Mutating a nanobody against a gamma-glutamylcyclotransferase AIG2-like protein

The target is a gamma-glutamylcyclotransferase AIG2-like domain-containing protein from Alphaproteobacteria. Its site consists of strands bearing both hydrophobic and charged side chains, bordered by loops.

Target sequence: MTGQGPEHRLATYGTLSPGESNFAQLADLQGTWSRGTVRGHRLPSGTGPAEGYPVFRADPSGPEVPVHLLYSPDLPTHWPRLDAFEGEGYRRAVIEVQTPDGPVLANIYLAA

Starting nanobody: EVQLVESGGGLVQAGGSLRLSCVASGITVSDSILAWYRQPPGNERDWVATIGFKATQYADSVKGRFTVSRDNAKNTLYLQMNSLEPEDTATYYCWDYGNRIWGQGTLVTVSS

Predicted complex (target, then binder):
């Protein structure tokens, strides 16, 4: 319904990314993949439910961390499923992603 | 506790302008990614605009007419609405992606 707002974008840095173990969660969504960076800290493991899995803590003053960026018109109908898949160790938020074509806004799963 | 309070709505003639305010507490507006949404009478909530740190995105229906901005000293998000049309009639809400909190809304009525 709306244009290319953040509800149509997901930035990934861990197992959901292309070529990674949980990419099947996104592989069938229509859209395009690109690259960008987000500012913050990628940690190799979260705590509790996210123990053993990468997490991200946003920090606008922090270093640039590479991400894959999905644009998909299908995403709005999939957020409940993706939120349930990620579970209590993560929370979904919106983050600014730097791309070669300028900054865009996208969803991301952060450490809870 | 995070709270968002919208104000500035009212009755305005087509072609007119209004500025809406969203005063935040419990968050720092300059460190937050925030949005405006609107709900026309009898319809679902539609995305209007999202403001990040260097990126600002608008729905196609409002691009060029609406401008979102921040006043960090007042911890307030603004929506400047120009060239208002009857189809802009709606309750306008601000939204904090980080905490997933809505304000209570402010009604804008645009008469022809």
């Amino acid at each position: 319904m709306t244009g290319q707002g953040p509800e149509h974008r997901l930035a990934t840095y861990g197992t959901l990314s292309p070529g990674e173990s949980n990419f099947a969660q996104l592989a069938d969504l229509q859209g395009t993949w690109s690259r960008g960076t987000v500012r913050g800290h990628r940690l190799p493991s979260g705590t509790g439910p996210a123990e053993g899995y990468p997490v991200f803590r946003a920090d606008p003053s922090g270093p640039e961390v590479p991400v894959h960026l999905l644009y998909s018109p299908d995403l709005p109908t999939h957020w409940p499923r993706l939120d349930a898949f990620e579970g209590e160790g993560y929370r979904r938020a919106v983050i600014e992603v730097q791309t070669p074509d300028g900054p865009v806004l996208a969803n991301i799963y952060l450490a809870a | 506790e995070v709270q968002l309070v919208e104000s500035g709505g009212g009755l305005v003639q087509a072609g007119g302008s209004l500025r809406l305010s969203c005063v935040a507490s419990g968050i720092t507006v300059s460190d937050s990614i925030l949005a405006w949404y609107r709900q026309p009478p009898g319809n679902e909530r539609d995305w209007v605009a999202t403001i990040g740190f260097k990126a600002t995105q608008y729905a196609d229906s409002v691009k060029g007419r609406f401008t979102v901005s921040r006043d960090n000293a007042k911890n307030t998000l603004y929506l400047q609405m120009n060239s208002l049309e009857p189809e802009d009639t709606a309750t306008y809400y601000c939204w904090d992606y980080g905490n997933r909190i809505w304000g209570q809304g402010t009604l804008v009525t645009v008469s022809s």

Numbering is sequential along each chain and follows no antibody scheme. All structures and mutation effects here come from computation, not from experiment.

At the start, the binder's CDR2 residues Phe53, Lys54 and Ala55 make backbone hydrogen bonds to target Glu96. Ile33 in CDR1 rests against target Val94, Ile95 and Leu105, and framework Trp47 lies on target Gly5 and Pro6. Each mutant is built from the running best and compared with it.

Asparagine in place of Lys54 is expected to leave affinity about the same. It keeps the backbone bond to target Glu96 and the contact with target Pro103, and adds another hydrogen bond to Glu96. An extra bond need not bring a gain, perhaps because both partners can also bond to water. The starting design remains the running best.

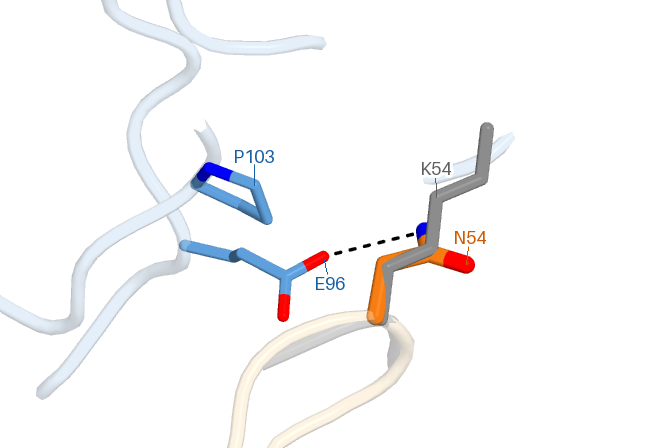
Asparagine (orange) in place of Lys54 (gray), with target Glu96 and Pro103 (blue). Throughout, dashed lines are the polar contacts of just the one model drawn; a bond that most other predictions lack is treated as absent in the text.

Glutamate in place of Gly98, in CDR3, is predicted to strengthen binding. Glycine offers target Arg91 a backbone hydrogen bond, whereas glutamate forms a salt bridge with it. Pairing opposite charges probably explains the gain, and this mutant becomes the running best.

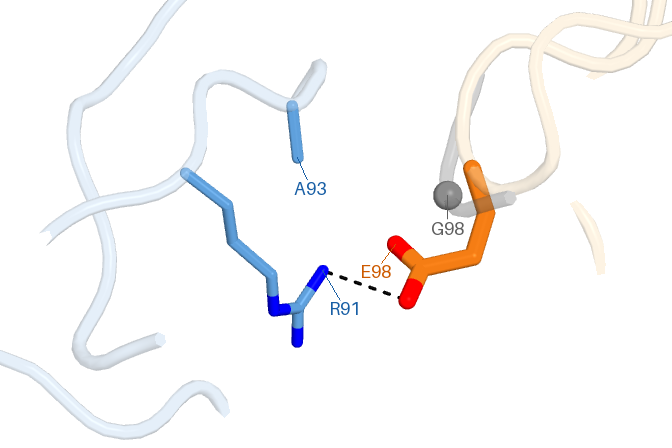
Glutamate in place of Gly98, with target Arg91 and Ala93.

Alanine in place of Thr50 with arginine in place of Gly52, both in CDR2, is expected to reduce affinity sharply. Thr50 lies against target Pro6 and Leu105, while Gly52 just grazes target Glu96 and Leu105. The mutant cannot be placed reliably on the target. Arginine may be too large here, but this pair cannot separate the two effects.

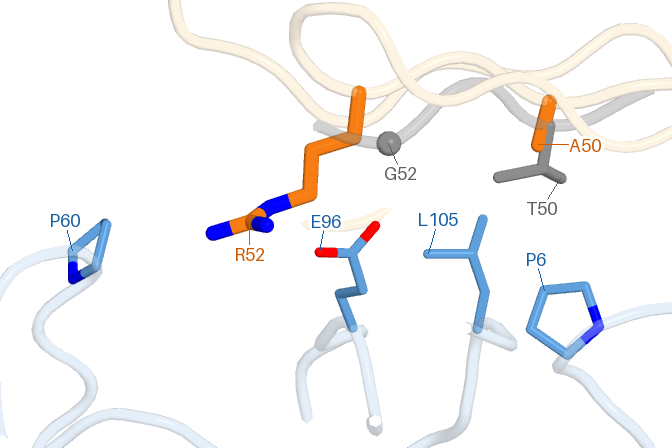
Alanine in place of Thr50 and arginine in place of Gly52, with target Pro6, Pro60, Glu96 and Leu105.

Lysine in place of Ile33 is expected to hurt badly. No dependable complex emerges to show new contacts. Isoleucine covers the hydrophobic patch of target Val94, Ile95 and Leu105, where burying a charged amine would likely be costly.

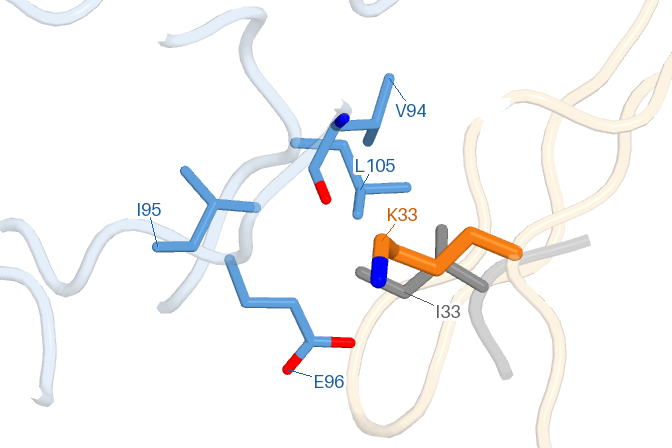
Lysine in place of Ile33, with target Val94, Ile95, Glu96 and Leu105.

Proline in place of Ile33 with lysine in place of Gly52 is predicted to weaken binding greatly. Again the bound arrangement is uncertain. Proline may cover the hydrophobic patch poorly, and lysine may crowd the spot where glycine approaches target Glu96 and Leu105.

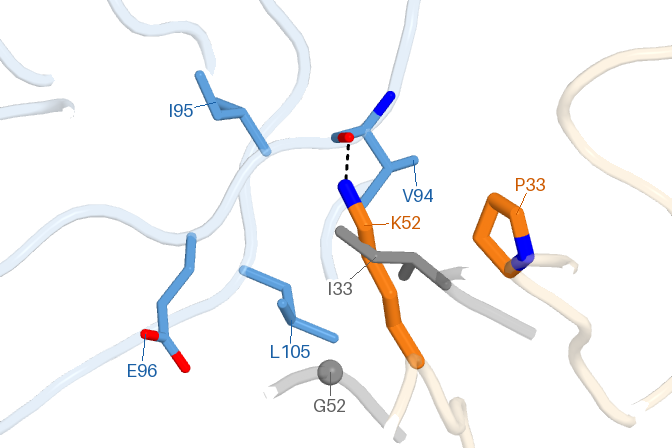
Proline in place of Ile33 and lysine in place of Gly52, with target Val94, Ile95, Glu96 and Leu105.

In CDR3, leucine in place of Tyr97 is expected to reduce affinity severely. In the running best, tyrosine contacts target Pro6 and Val94, but the mutant has no trustworthy placement. Since leucine is also hydrophobic, the reach or flat shape of the ring probably matters.

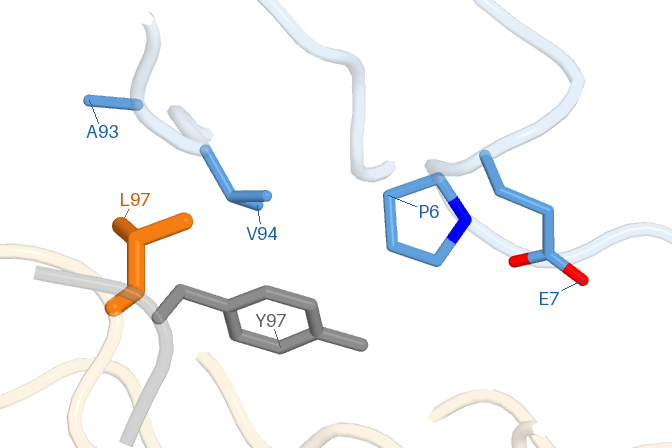
Leucine in place of Tyr97, with target Pro6, Glu7, Ala93 and Val94.

Histidine in place of Lys54 with glutamate in place of Gln57, both in CDR2, is expected to enhance affinity greatly. Histidine retains lysine's contacts and adds packing and a hydrogen bond with target Glu96. Glutamate, like glutamine, touches target Leu105 and bonds to its backbone, but its charge also allows a salt bridge with target Arg9. Either mutation or both may supply the gain, and both enter the running best.

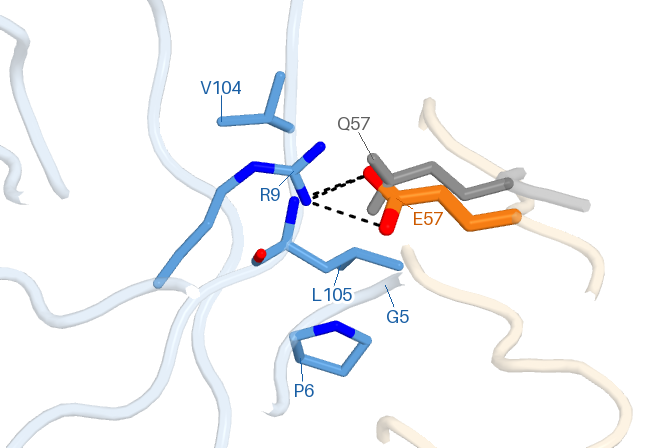
Glutamate in place of Gln57, with target Gly5, Pro6, Arg9, Val104 and Leu105.

Alanine in place of Thr50 with asparagine in place of Glu98 is expected to help. Alanine gives up target Pro6 and only brushes Leu105. Asparagine trades the packing and salt bridge with target Arg91 for a hydrogen bond to the backbone of target Val94. CDR2 also resettles: Phe53 gains packing with target Glu96 as His54 loses it, Ala55 and Glu57 gain target Val104, and Glu57 stops packing against Leu105.

The overall fit may outweigh the lost salt bridge, though neither mutation is isolated. Both are carried forward. Because alanine is acceptable here, arginine at 52 is the likelier cause of the earlier loss.

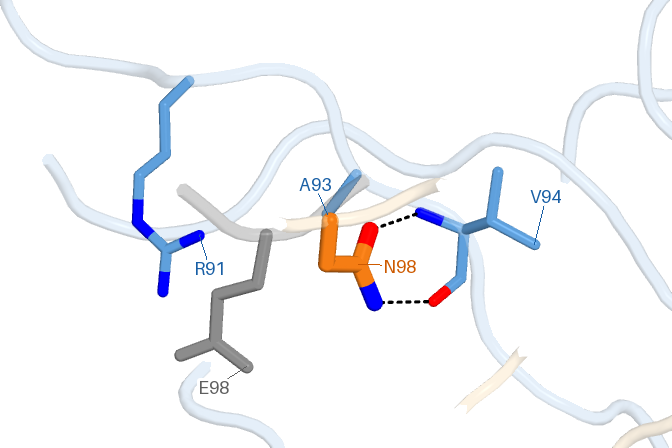
Asparagine in place of Glu98, with target Arg91, Ala93 and Val94.

Valine in place of Ile51 with proline in place of Gly52 is predicted to weaken binding substantially. Valine loses a faint contact with target Leu105, while proline presses against target Glu96 and Leu105. His54 gains packing with Glu96, but Ala55 loses its backbone bond to it, Phe53 leaves target Pro60, and Trp47 leaves target Pro6. These changes suggest a distorted CDR2.

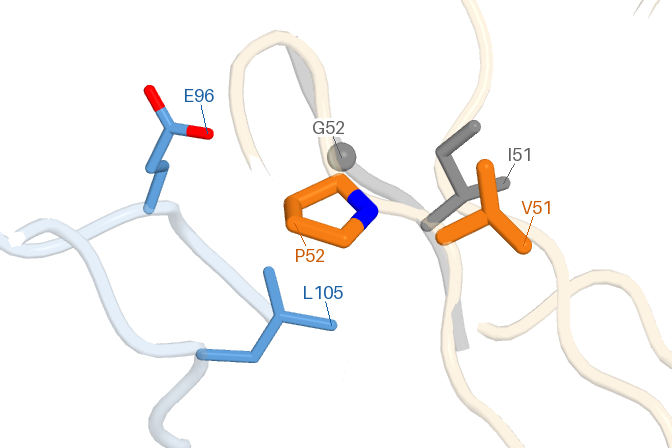
Valine in place of Ile51 and proline in place of Gly52, with target Glu96 and Leu105.

Phenylalanine in place of Ala55 with tyrosine in place of Asn98 is expected to hurt a great deal. Phenylalanine touches the same target residues as alanine (Glu96, Pro103, Val104 and Leu105) but lacks the backbone bond to Glu96. Tyrosine leans on target Arg91 and gives up the bond to Val94. Binder Asp60 gains a contact with target Gln4, but the new packing apparently cannot replace the lost hydrogen bonds.

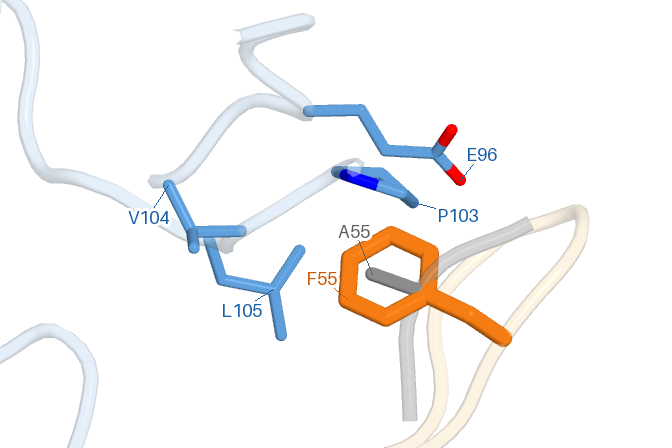
Phenylalanine in place of Ala55, with target Glu96, Pro103, Val104 and Leu105.

Isoleucine in place of Gly52 with tyrosine in place of Ala59, also in CDR2, is expected to reduce affinity steeply. Ala59 has no consistent target contact, and the mutant's complex is too uncertain to interpret. A branched side chain may not fit where glycine sits beside target Glu96 and Leu105.

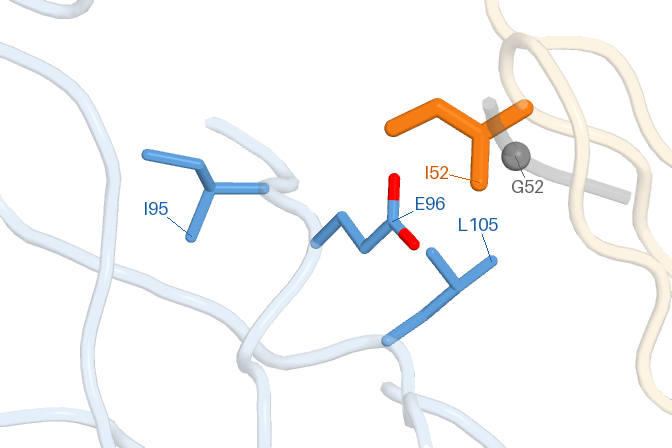
Isoleucine in place of Gly52, with target Ile95, Glu96 and Leu105.

Proline in place of Ile51 is predicted to weaken binding greatly. Both residues merely graze target Leu105, so the damage seems indirect. Although His54 gains packing with target Glu96, Ala55 loses its packing and backbone bond there, and Phe53 loses target Pro60. Proline restricts the backbone and lacks an amide hydrogen, which may misalign the rest of CDR2.

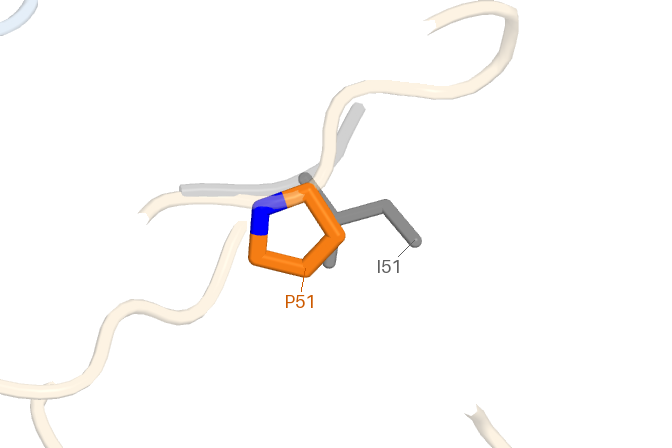
Proline in place of Ile51, with no target residue near enough to be drawn.

Leucine in place of Ile33 with proline in place of Ala55 is expected to reduce affinity. Both keep their predecessors' packing partners, and His54 gains packing with target Glu96. However, the backbone bond from position 55 to Glu96 disappears, consistent with proline's inability to donate one. That is a plausible cause, although leucine may contribute.

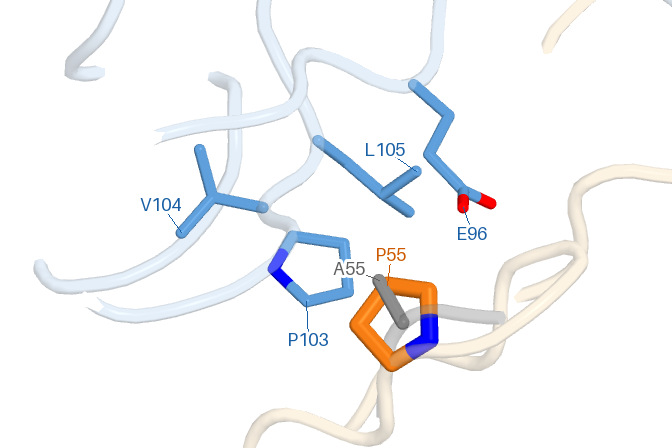
Proline in place of Ala55, with target Glu96, Pro103, Val104 and Leu105.

Tryptophan in place of Ala55 with tyrosine in place of Arg100, in CDR3, is expected to hurt severely. Arg100 bonds to the backbone of target Arg92, despite the nearness of their positive charges. The mutant yields no reliable complex. Any relief of repulsion may be outweighed by losing that bond or by forcing a large ring into alanine's space.

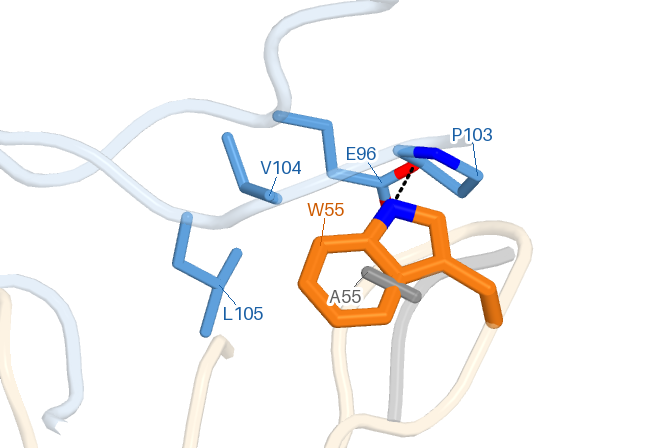
Tryptophan in place of Ala55, with target Glu96, Pro103, Val104 and Leu105.

Valine in place of Ala50 with phenylalanine in place of Ala55 is predicted to weaken binding sharply. Valine makes fuller contact with target Leu105, and phenylalanine keeps alanine's packing partners. Yet positions 54 and 55 both lose their backbone bonds to target Glu96, Ile33 loses target Ile95, and Phe53 loses target Pro60. The added bulk probably props the surfaces apart.

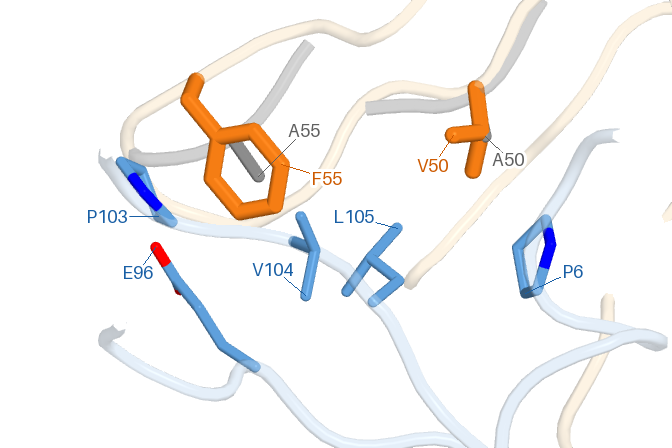
Valine in place of Ala50 and phenylalanine in place of Ala55, with target Pro6, Glu96, Pro103, Val104 and Leu105.

Phenylalanine in place of Ile51 with tyrosine in place of Ala59 is expected to neither help nor hurt appreciably. Position 51 still only brushes target Leu105. Tyrosine reaches target Gln4, Ala50 gains target Pro6 and His54 gains packing with target Glu96, and the contacts do not explain why no benefit follows. The pair is not kept, but its neutrality points to isoleucine at 52 as the likelier problem in the earlier Tyr59 mutant.

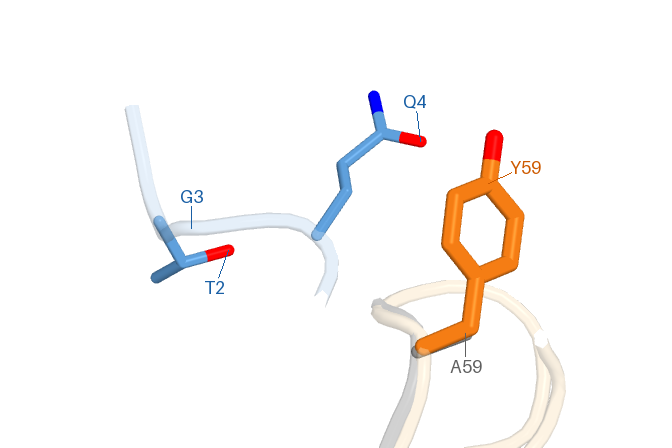
Tyrosine in place of Ala59, with target Thr2, Gly3 and Gln4.

The overall best design differs from the start by Ala50, His54, Glu57 and Asn98. It is predicted to bind far more strongly, and its interface is modelled with confidence.

Final sequence: EVQLVESGGGLVQAGGSLRLSCVASGITVSDSILAWYRQPPGNERDWVAAIGFHATEYADSVKGRFTVSRDNAKNTLYLQMNSLEPEDTATYYCWDYNNRIWGQGTLVTVSS

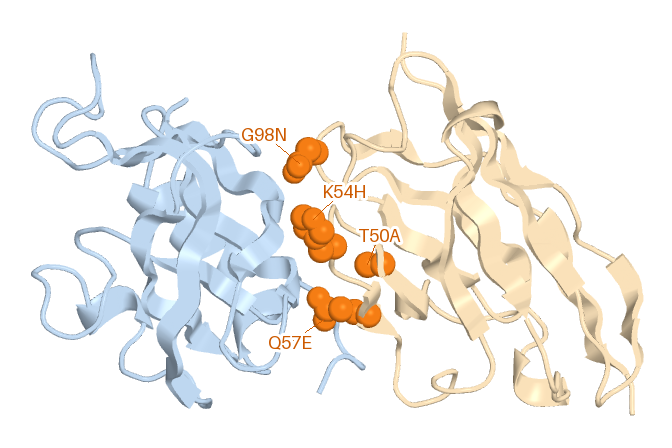
The final complex, with the target pale blue, the binder pale orange and the side chains that differ from the start as orange spheres.

For this target, the predictions favor a binder whose backbone at positions 53 to 55 bonds to target Glu96. Around it, they favor hydrophobic Ile33 on target Val94, Ile95 and Leu105, aromatic Tyr97 on target Pro6 and Val94, and Trp47 on the target's N-terminal loop. The preferred polar residues come as pairs of mutations: His54 together with Glu57, which meets target Arg9, and small Ala50 together with Asn98, which bonds to the target's Val94 backbone.

The predictions disfavor lysine at 33, leucine at 97 and proline at 51. They also favor keeping Gly52 and Ala55 small, although every replacement at those positions comes with a second mutation. Above all, they argue against extra packing that costs the backbone bonds between CDR2 and the target strand.